# Minibinder edits against a DUF4279 domain-containing protein

The target is a DUF4279 domain-containing protein from Pseudomonadota.

Target sequence: MTSPPLTTREYAYFHITGPSTHEDVTVLLGVKPSEAWNAGDVNLRTCKPRKLMSWRLRSSLDDTRPLAEHIAQILEGLYPRVDALRRLWVEHDLTLQCVGYYPSSGHGMHFDREQIRKAAMLGLALDLDFYFIDDHAHEI

Starting binder: RLSPYYLTEEEWSELISLIRSGDLDDEDIQDVIDEYEDEDEDDDFSYTVYIFIYEDEDGRIYVIEVERFRIDLRKLLQ

Predicted complex (target, then binder):
């Protein structure tokens, strides 16, 4: 009996790395993160120290919702804080992280022009990590 | 032309376990992928494809393709 096939899962989060502590980022933005750690904190899953400070804010949607909806929610939440975010631009990496896990079928991704404009105004990088999983051999 | 990375059983198990978990931690997956990543990325734009292959004891072949794309919109505005 084989495992069930993987289903499509998509999510996104806003991600900050840089020299500040995650606590200082929280104070600056006035927003509680979904997850955060400082450099040197132990990753309880891997038992390795974290390499960098990380401050993350996920959408509230579950990972069965389309990626575009995750992105829209995150950008709407960040937009009122653009002035605070600008204070991080010089020394921090601000990223809209987009993740997708797909069965071996092809998948297309579209950003609408207004979402790109908002992300740029907020000073974000866009970072996509897409995983395509094929549980049958076809290539030699 | 892409050259695939052939994984050991341990490496495959680690990667697939991270992918199948309901609580994904991008840093953990990044650590696994970083073993294969090219160090010479010094641009505000990148696109990279990794192909990972595992062959089990019965000769079955499993494939994961990872596509990574990054564009730094802040740099483009400056």
């Amino acid at each position: 009996m084989t495992s069930p096939p993987l289903t499509t899962r998509e999510y996104a989060y806003f991600h900050i790395t840089g020299p500040s502590t995650h606590e200082d980022v929280t104070v600056l933005l006035g927003v509680k993160p979904s997850e955060a750690w400082n450099a040197g904190d132990v990753n309880l899953r891997t038992c390795k120290p974290r390499k960098l400070m990380s401050w993350r804010l996920r959408s509230s949607l579950d990972d069965t919702r389309p990626l575009a909806e995750h992105i829209a929610q995150i950008l709407e939440g960040l937009y009122p804080r653009v002035d605070a975010l600008r204070r991080l631009w010089v020394e921090h990496d601000l990223t809209l992280q987009c993740v997708g896990y797909y069965p071996s079928s092809g998948h297309g991704m579209h950003f609408d022009r207004e979402q790109i404009r908002k992300a740029a105004m907020l000073g974000l990088a866009l970072d996509l990590d897409f995983y395509f999983i094929d549980d049958h051999a076809h290539e030699i | 032309r892409l050259s695939p990375y052939y994984l050991t059983e341990e490496e495959w198990s680690e990667l697939i376990s991270l992918i199948r978990s309901g609580d994904l931690d991008d840093e953990d997956i990044q650590d696994v992928i970083d073993e294969y990543e090219d160090e010479d990325e010094d641009d505000d734009f990148s696109y990279t494809v990794y192909i990972f292959i595992y062959e089990d004891e019965d000769g079955r072949i499993y494939v994961i393709e990872v596509e990574r794309f990054r564009i730094d919109l802040r740099k483009l505005l400056q």

All structures and binding effects are computed rather than measured.

## 1. Q30K

Gln30, in the binder's second helix, has no steady target contact. Q30K is a predicted improvement and becomes the incumbent. Lys30 hydrogen-bonds to target Gln97 and forms a salt bridge with Asp129, suggesting that positive charge suits this acidic part of the target's sheet.

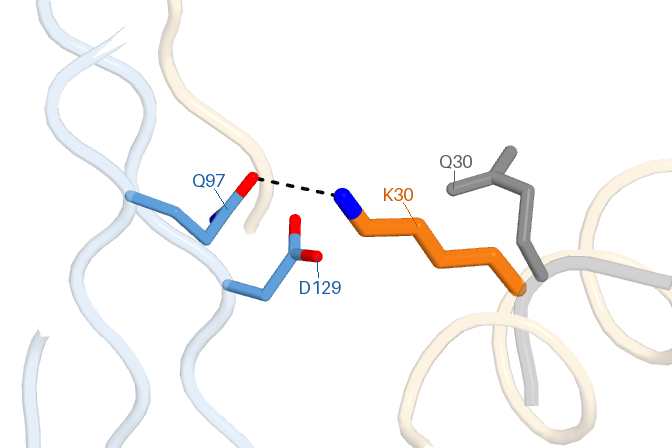
Q30K with target Gln97 and Asp129; the old side chain is gray, the new one orange and target residues blue. Throughout, dashed lines are the polar contacts of just the one model drawn; the text follows the consensus of the predictions, so the two can differ.

## 2. Y62D + E67A + R70A + I71L

These edits lie in the binder's third strand, which pairs with a target strand. Tyr62 rests on target residues 135–137, Glu67 on Phe132 and Ile71 on Leu126, while Arg70 bridges Asp93 and Asp127.

This variant is predicted to bind worse. Backbone pairing at 67 and 71 survives, but the side-chain packing and Arg70 salt bridges go, and Asp62 sits near the like-charged target Asp135. Any of these could contribute.

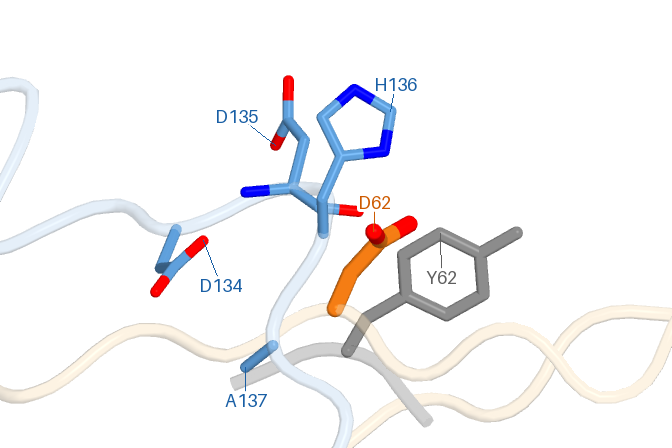
Y62D with target Asp135, His136 and Ala137.

## 3. I19Y + E27L + E65Q + V66I

Binder Ile19, in the first helix, packs against target Tyr101 and Ile133, and Glu27 bridges Arg50 and Arg56. In the binder's strand, Glu65 lies on target Phe132 and Val66 on Tyr131.

Predicted binding falls sharply. The mutant has no reliable pose, so contacts cannot explain the loss.

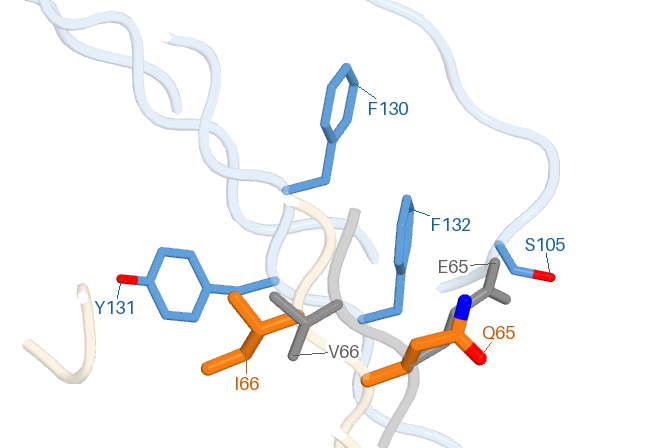
E65Q + V66I with target Phe130, Tyr131 and Phe132.

## 4. I16W

Ile16, in the binder's first helix, only grazes target Ile133. I16W makes little predicted difference and is not kept. The indole packs against target Leu6 and Ile133, but salt bridges from binder Arg20 and Glu27 disappear, perhaps offsetting the gain.

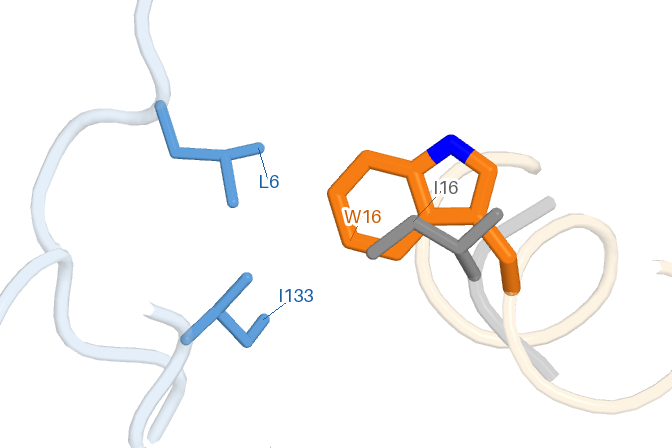
I16W with target Leu6 and Ile133.

## 5. D26H + Y62H + E67Q

Binder Asp26, in the second helix, hydrogen-bonds to target Tyr13 and bridges Arg56, but lies near the like-charged Asp129. Binder Tyr62 covers target residues 135–137, and Glu67 lies on Phe132.

This variant is expected to bind better and becomes the incumbent. His26 hydrogen-bonds to target Tyr13 and Asp129 and packs against Gln97 and Val99. His62 touches only target Ala137, and Gln67 keeps the old contacts. Replacing repulsion with a hydrogen bond at 26 is a plausible cause, though that edit is not isolated.

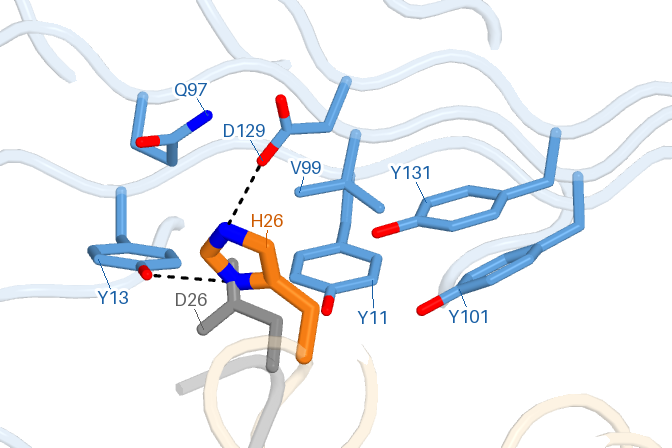
D26H with target Tyr13, Gln97, Val99 and Asp129.

## 6. G22P + D38E + V63T + I64L

In the binder's loops, Gly22 brushes target Arg9 and Asp38 makes no steady contact. In its strand, Val63 pairs with the backbone of target Asp134, and Ile64 packs against Ile133.

Predicted binding goes up, making this the incumbent. Pro22 and Glu38 have no steady partners, and Thr63 keeps the pairing. Leu64 switches to target Tyr131, while binder Leu24 gains Tyr101. Better hydrophobic packing may be responsible, but no single edit can be credited.

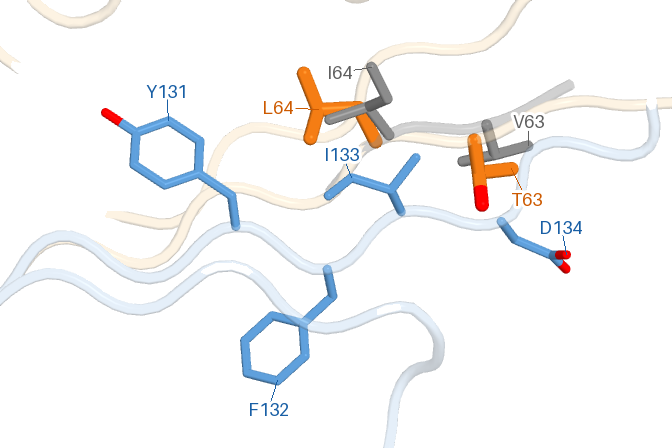
V63T + I64L with target Tyr131, Ile133 and Asp134.

## 7. R20I + I71F + D72I + R74V

Binder Arg20 contacts target Pro4, Leu6 and Asp135. Binder Ile71 pairs with target Leu126, Asp72 grazes Leu124 and Ala125, and Arg74, in the third helix, hydrogen-bonds to the backbone of Trp89, His92 and Gly123.

The predicted effect is an impairment. In a different pose, Phe71 pairs with target Leu128, Ile72 meets Asp127, and Ile20 and Val74 make little or no contact. Aliphatic side chains cannot replace the arginines' hydrogen bonds, which may have helped fix the pose.

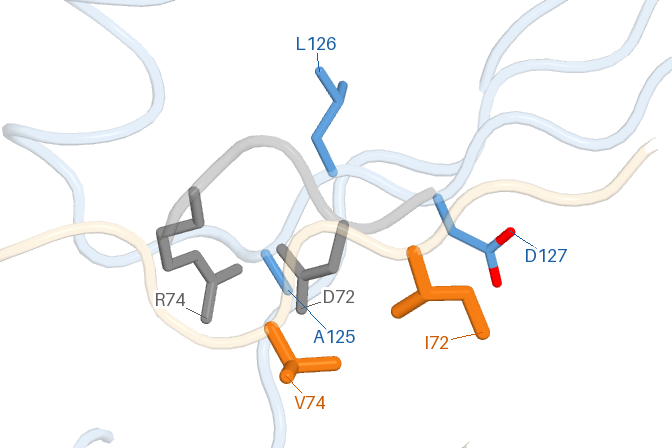
R74V + D72I with target Ala125, Leu126 and Asp127, the old binder laid onto the new pose.

## 8. H26D + K30Q + T63P + L64I

Binder His26 now hydrogen-bonds to target Tyr13, Asp129 and Tyr131, and Lys30 engages Gln97 and Asp127. Binder Thr63 pairs with target Asp134, and Leu64 packs against Tyr131.

This variant binds worse in the prediction. Asp26 again faces the charge of target Asp129, Gln30 hydrogen-bonds there without a salt bridge, and Ile64 returns to Ile133. Pro63, lacking an amide hydrogen, loses its backbone pairing. The loss could reflect both the three reversions and the proline.

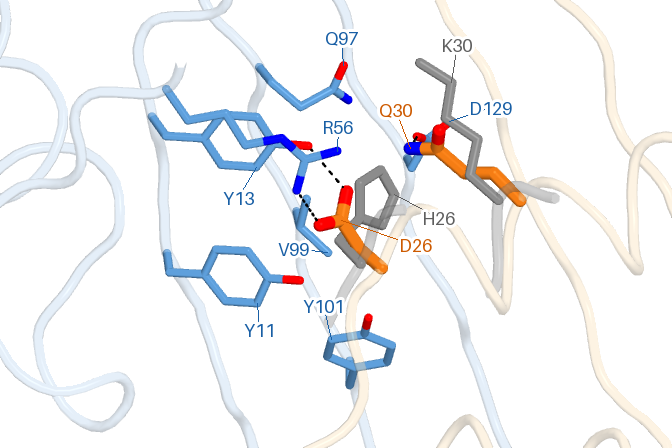
H26D + K30Q with target Tyr13, Arg56, Gln97 and Asp129.

## 9. D28A

Asp28, in the binder's second helix, hydrogen-bonds to target Asn43 and bridges Arg45 and Arg50. With D28A, predicted binding stays about level, and the incumbent stands. Ala28 merely packs against target Arg45, and binder Lys30 also loses its polar contacts. These interactions may be worth less than they appear, or new packing by binder Leu24 and Arg60 may compensate.

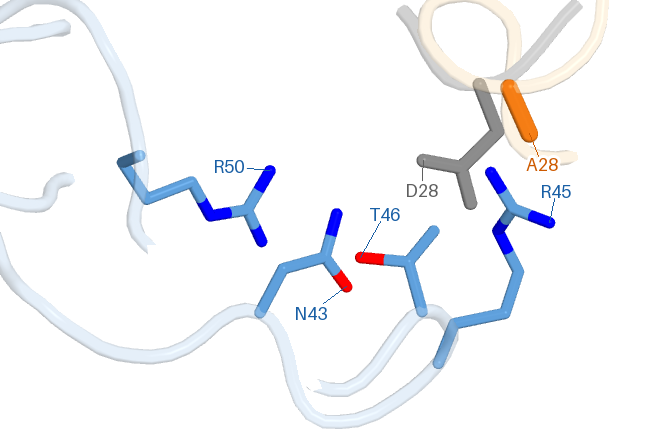
D28A with target Asn43, Arg45 and Arg50.

## 10. D23E + L24E + H62Y + F69S

In the loop between the binder's first two helices, the Asp23 backbone bonds to target Arg45 and Leu24 packs against Tyr101. Binder His62 hydrogen-bonds to target Asp135 and His136, and Phe69 pairs with Leu128.

The result is a predicted impairment. The pose shifts, neither glutamate finds a steady partner, and Tyr62 packs without hydrogen bonds, although Ser69 still holds target Leu128. Binder Ile19 also loses its contacts, so disrupted packing around target Tyr101 may contribute.

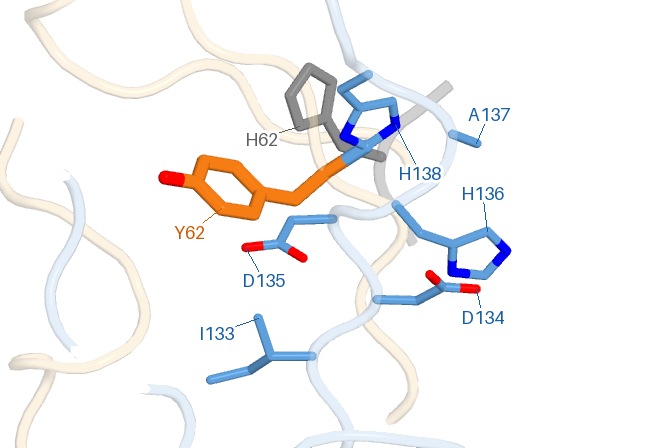
H62Y with target Ile133, Asp135 and His136.

## 11. S21Y + H62N + Q67M + R70W

Binder Ser21 skims target Arg9, His62 bonds to Asp135 and His136, and Gln67 lies on Phe132. Binder Arg70 bridges target Asp93 and Asp127 and bonds to Thr95.

This variant is expected to bind worse. Tyr21 has no steady contact, Asn62 loses the bond to target Asp135, and Met67 moves onto Leu128 and Phe130. Trp70 packs against target Ala125 and Asp127 but offers no charge to the aspartates, a likely cost shared with mutant 2.

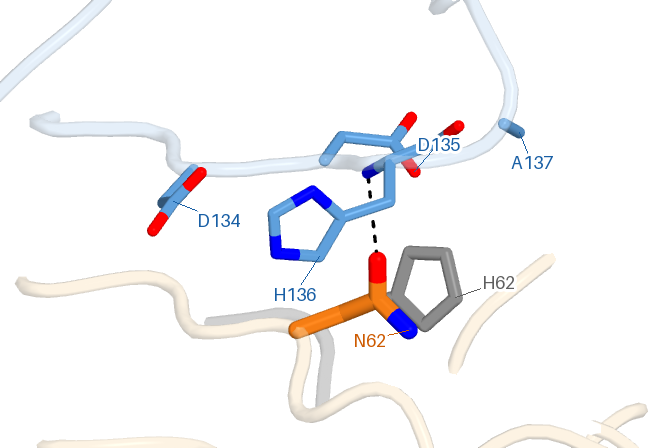
H62N with target Asp135 and His136.

## 12. E65W + R70Q + I71K + L77E

Binder Glu65 and Ile71 pair with target Phe132 and Leu126, and Arg70 holds its two aspartates. Leu77, in the binder's third helix, packs against target Ala120.

Predicted binding drops steeply. Trp65 now pairs with target Asp134 and Lys71 with Leu128, indicating a two-residue slip of the strand. Gln70 manages only a hydrogen bond to target Asp127, and Glu77 loses contact. Charges at two hydrophobic positions may help displace the binder.

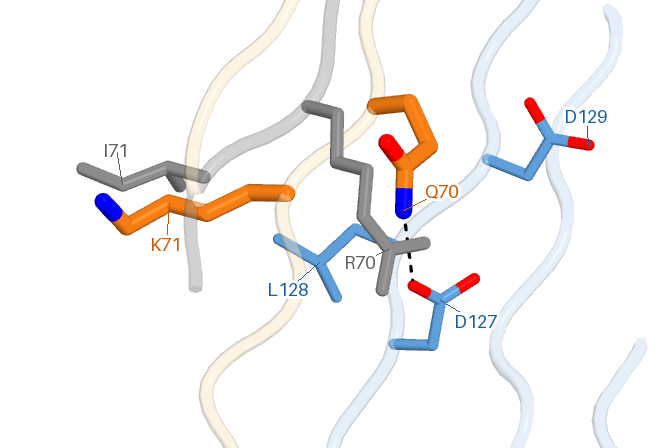
R70Q + I71K with target Asp127, Leu128 and Asp129, the old binder laid onto the new pose.

## 13. L73F

Leu73, in the binder's third helix, packs against target Ile116, Ala119, Ala120 and Leu126 and pairs with the Leu124 backbone. L73F is roughly neutral in the prediction and is not kept. Phe73 retains only target Ile116 and Ala120, and binder Leu77 loses Ala120. The patch apparently tolerates a larger hydrophobic group without rewarding it.

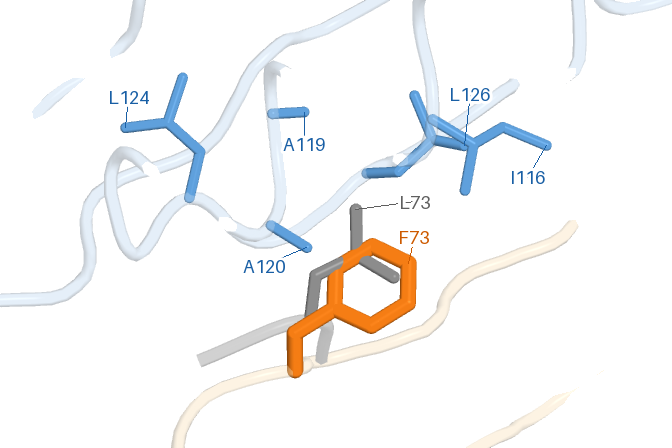
L73F with target Ile116, Ala119, Ala120 and Leu126.

## 14. K30R + E65L + L73F + R74K

Binder Lys30 engages target Gln97 and Asp127, Glu65 lies on Phe132, Leu73 covers the Ile116 patch, and Arg74 bonds to three backbone sites.

This variant is predicted to bind about equally, so the incumbent stays. Arg30 bridges target Asp127 and Asp129, Leu65 preserves pairing and packing, and Phe73 sits as in mutant 13. Lys74 still bonds to target Trp89 and His92. Charge at 30 and 74 seems to matter more than which basic residue supplies it.

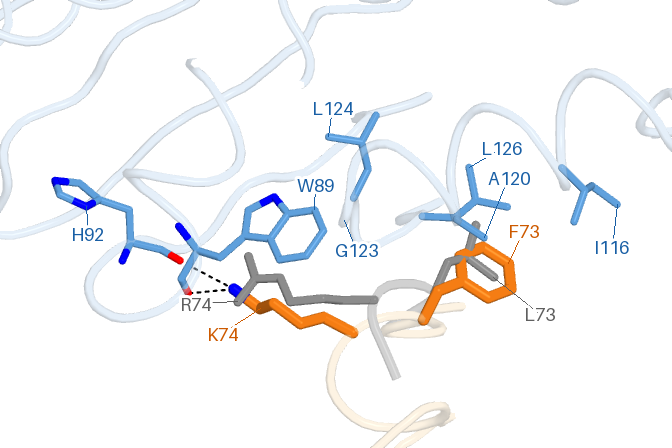
L73F + R74K with target Trp89, His92, Ile116 and Ala120.

## 15. L24Y + E27K + R60L + D72Y

Binder Leu24 packs against target Tyr101, and Glu27 bonds to Tyr13 and lies against Arg56. Binder Arg60 bonds to the target His136 backbone, while Asp72 makes only glancing contact.

The predicted impairment is large. Tyr24 trades its packing for a backbone bond to target Tyr11, Leu60 rests on Ala137, and Tyr72 on Ala125. Lys27 lies against target Trp37 and Arg56, where like charges may repel, and binder Arg70 loses Asp93.

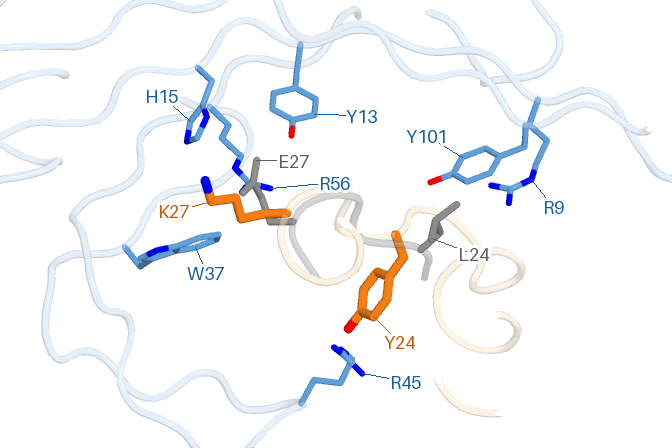
E27K + L24Y with target Tyr13, Trp37, Arg56 and Tyr101.

## 16. L24Q + R60Y + D72F

Binder Leu24 starts on target Tyr101, Arg60 on the His136 backbone, and Asp72 just within reach of Leu124 and Ala125.

This variant is expected to bind far worse. The pose shifts: Gln24 touches target Arg9 and Tyr101, Tyr60 has no steady partner, and Phe72 meets Ala125 and Asp127. Like mutant 15, it removes Leu24 and Arg60 and puts an aromatic at 72, so these possible causes cannot be separated.

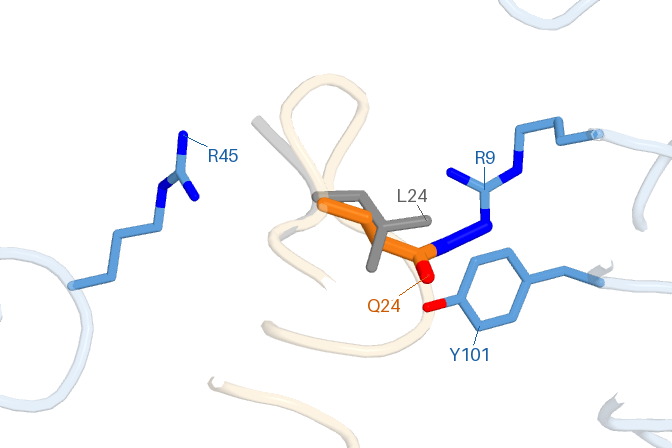
L24Q with target Arg9, Arg45 and Tyr101.

## 17. L18A + I19S + L64M + E65L

Binder Leu18 has no steady contact, whereas Ile19 packs against target Tyr101 and Ile133. Binder Leu64 and Glu65 lie on target Tyr131 and Phe132.

Predicted binding goes down. Ala18 remains uninvolved, Ser19 loses target Ile133, and Met64 moves onto it, while binder Leu24 and Ile29 lose Tyr101. Leu65 keeps its contacts and was tolerated in mutant 14, so loosened packing around 19 and 64 is the likelier explanation.

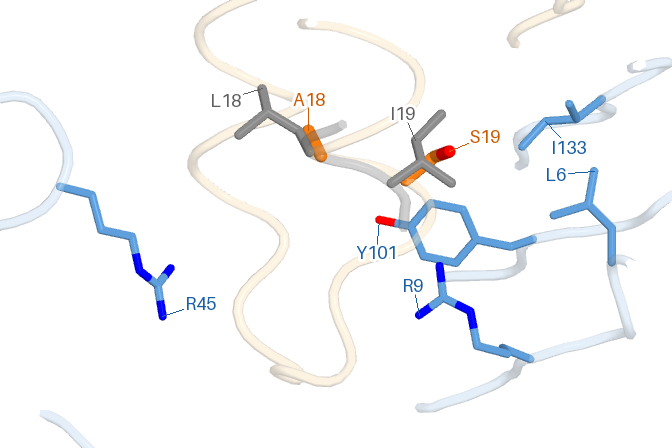
I19S + L18A with target Arg9, Tyr101 and Ile133.

## 18. L64W

Leu64, in the binder's strand, packs against target Tyr131. L64W brings a large predicted impairment. Trp64 touches both target Tyr131 and Ile133, while binder Arg68 loses its packing on Asp129. The contacts do not explain so large a loss, though the indole may be too bulky here.

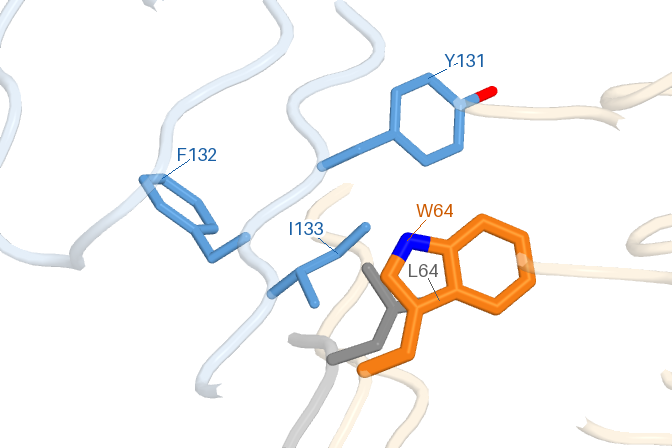
L64W with target Tyr131, Phe132 and Ile133.

## Final design and target preferences

The best design is mutant 6, carrying G22P + D26H + Q30K + D38E + Y62H + V63T + I64L + E67Q. It is predicted to bind far better than the starting binder, with a confidently modelled interface.

Final binder: RLSPYYLTEEEWSELISLIRSPDLDHEDIKDVIDEYEEEDEDDDFSYTVYIFIYEDEDGRIHTLEVQRFRIDLRKLLQ

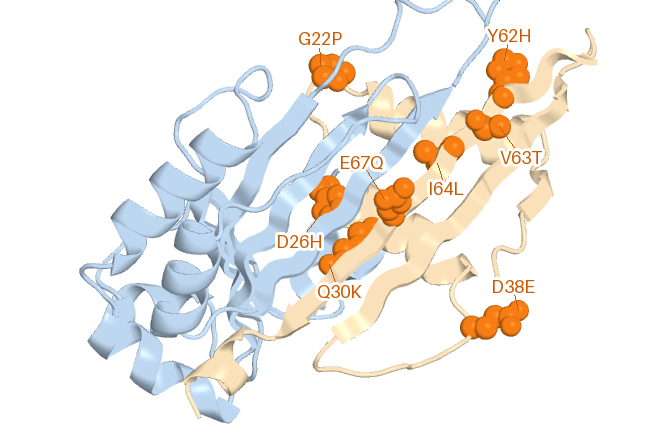
The final complex, with the target pale blue, the binder pale orange and side chains that differ from the start as orange spheres.

The predictions favor a binder strand whose residues 63, 65, 67, 69 and 71 pair in register with target Asp134 through Leu126. They favor positive charge at binder positions 30 and 70, facing target Asp93, Asp127 and Asp129, and histidine at 26 near Asp129. Binder Ile19, Leu24, Ile29 and Leu64 supply aliphatic packing around target Tyr101, Tyr131 and Ile133. Position 73 accepts leucine or phenylalanine, 74 arginine or lysine, and Asp28 appears dispensable.

The clearest edit to avoid is tryptophan at binder position 64. On evidence from combined edits only, the predictions also disfavor acids at 26 and 62, lysine at 27, proline at 63, aromatics at 72, polar replacements at 19, 24, 71 and 77, and loss of Arg60 or Arg70.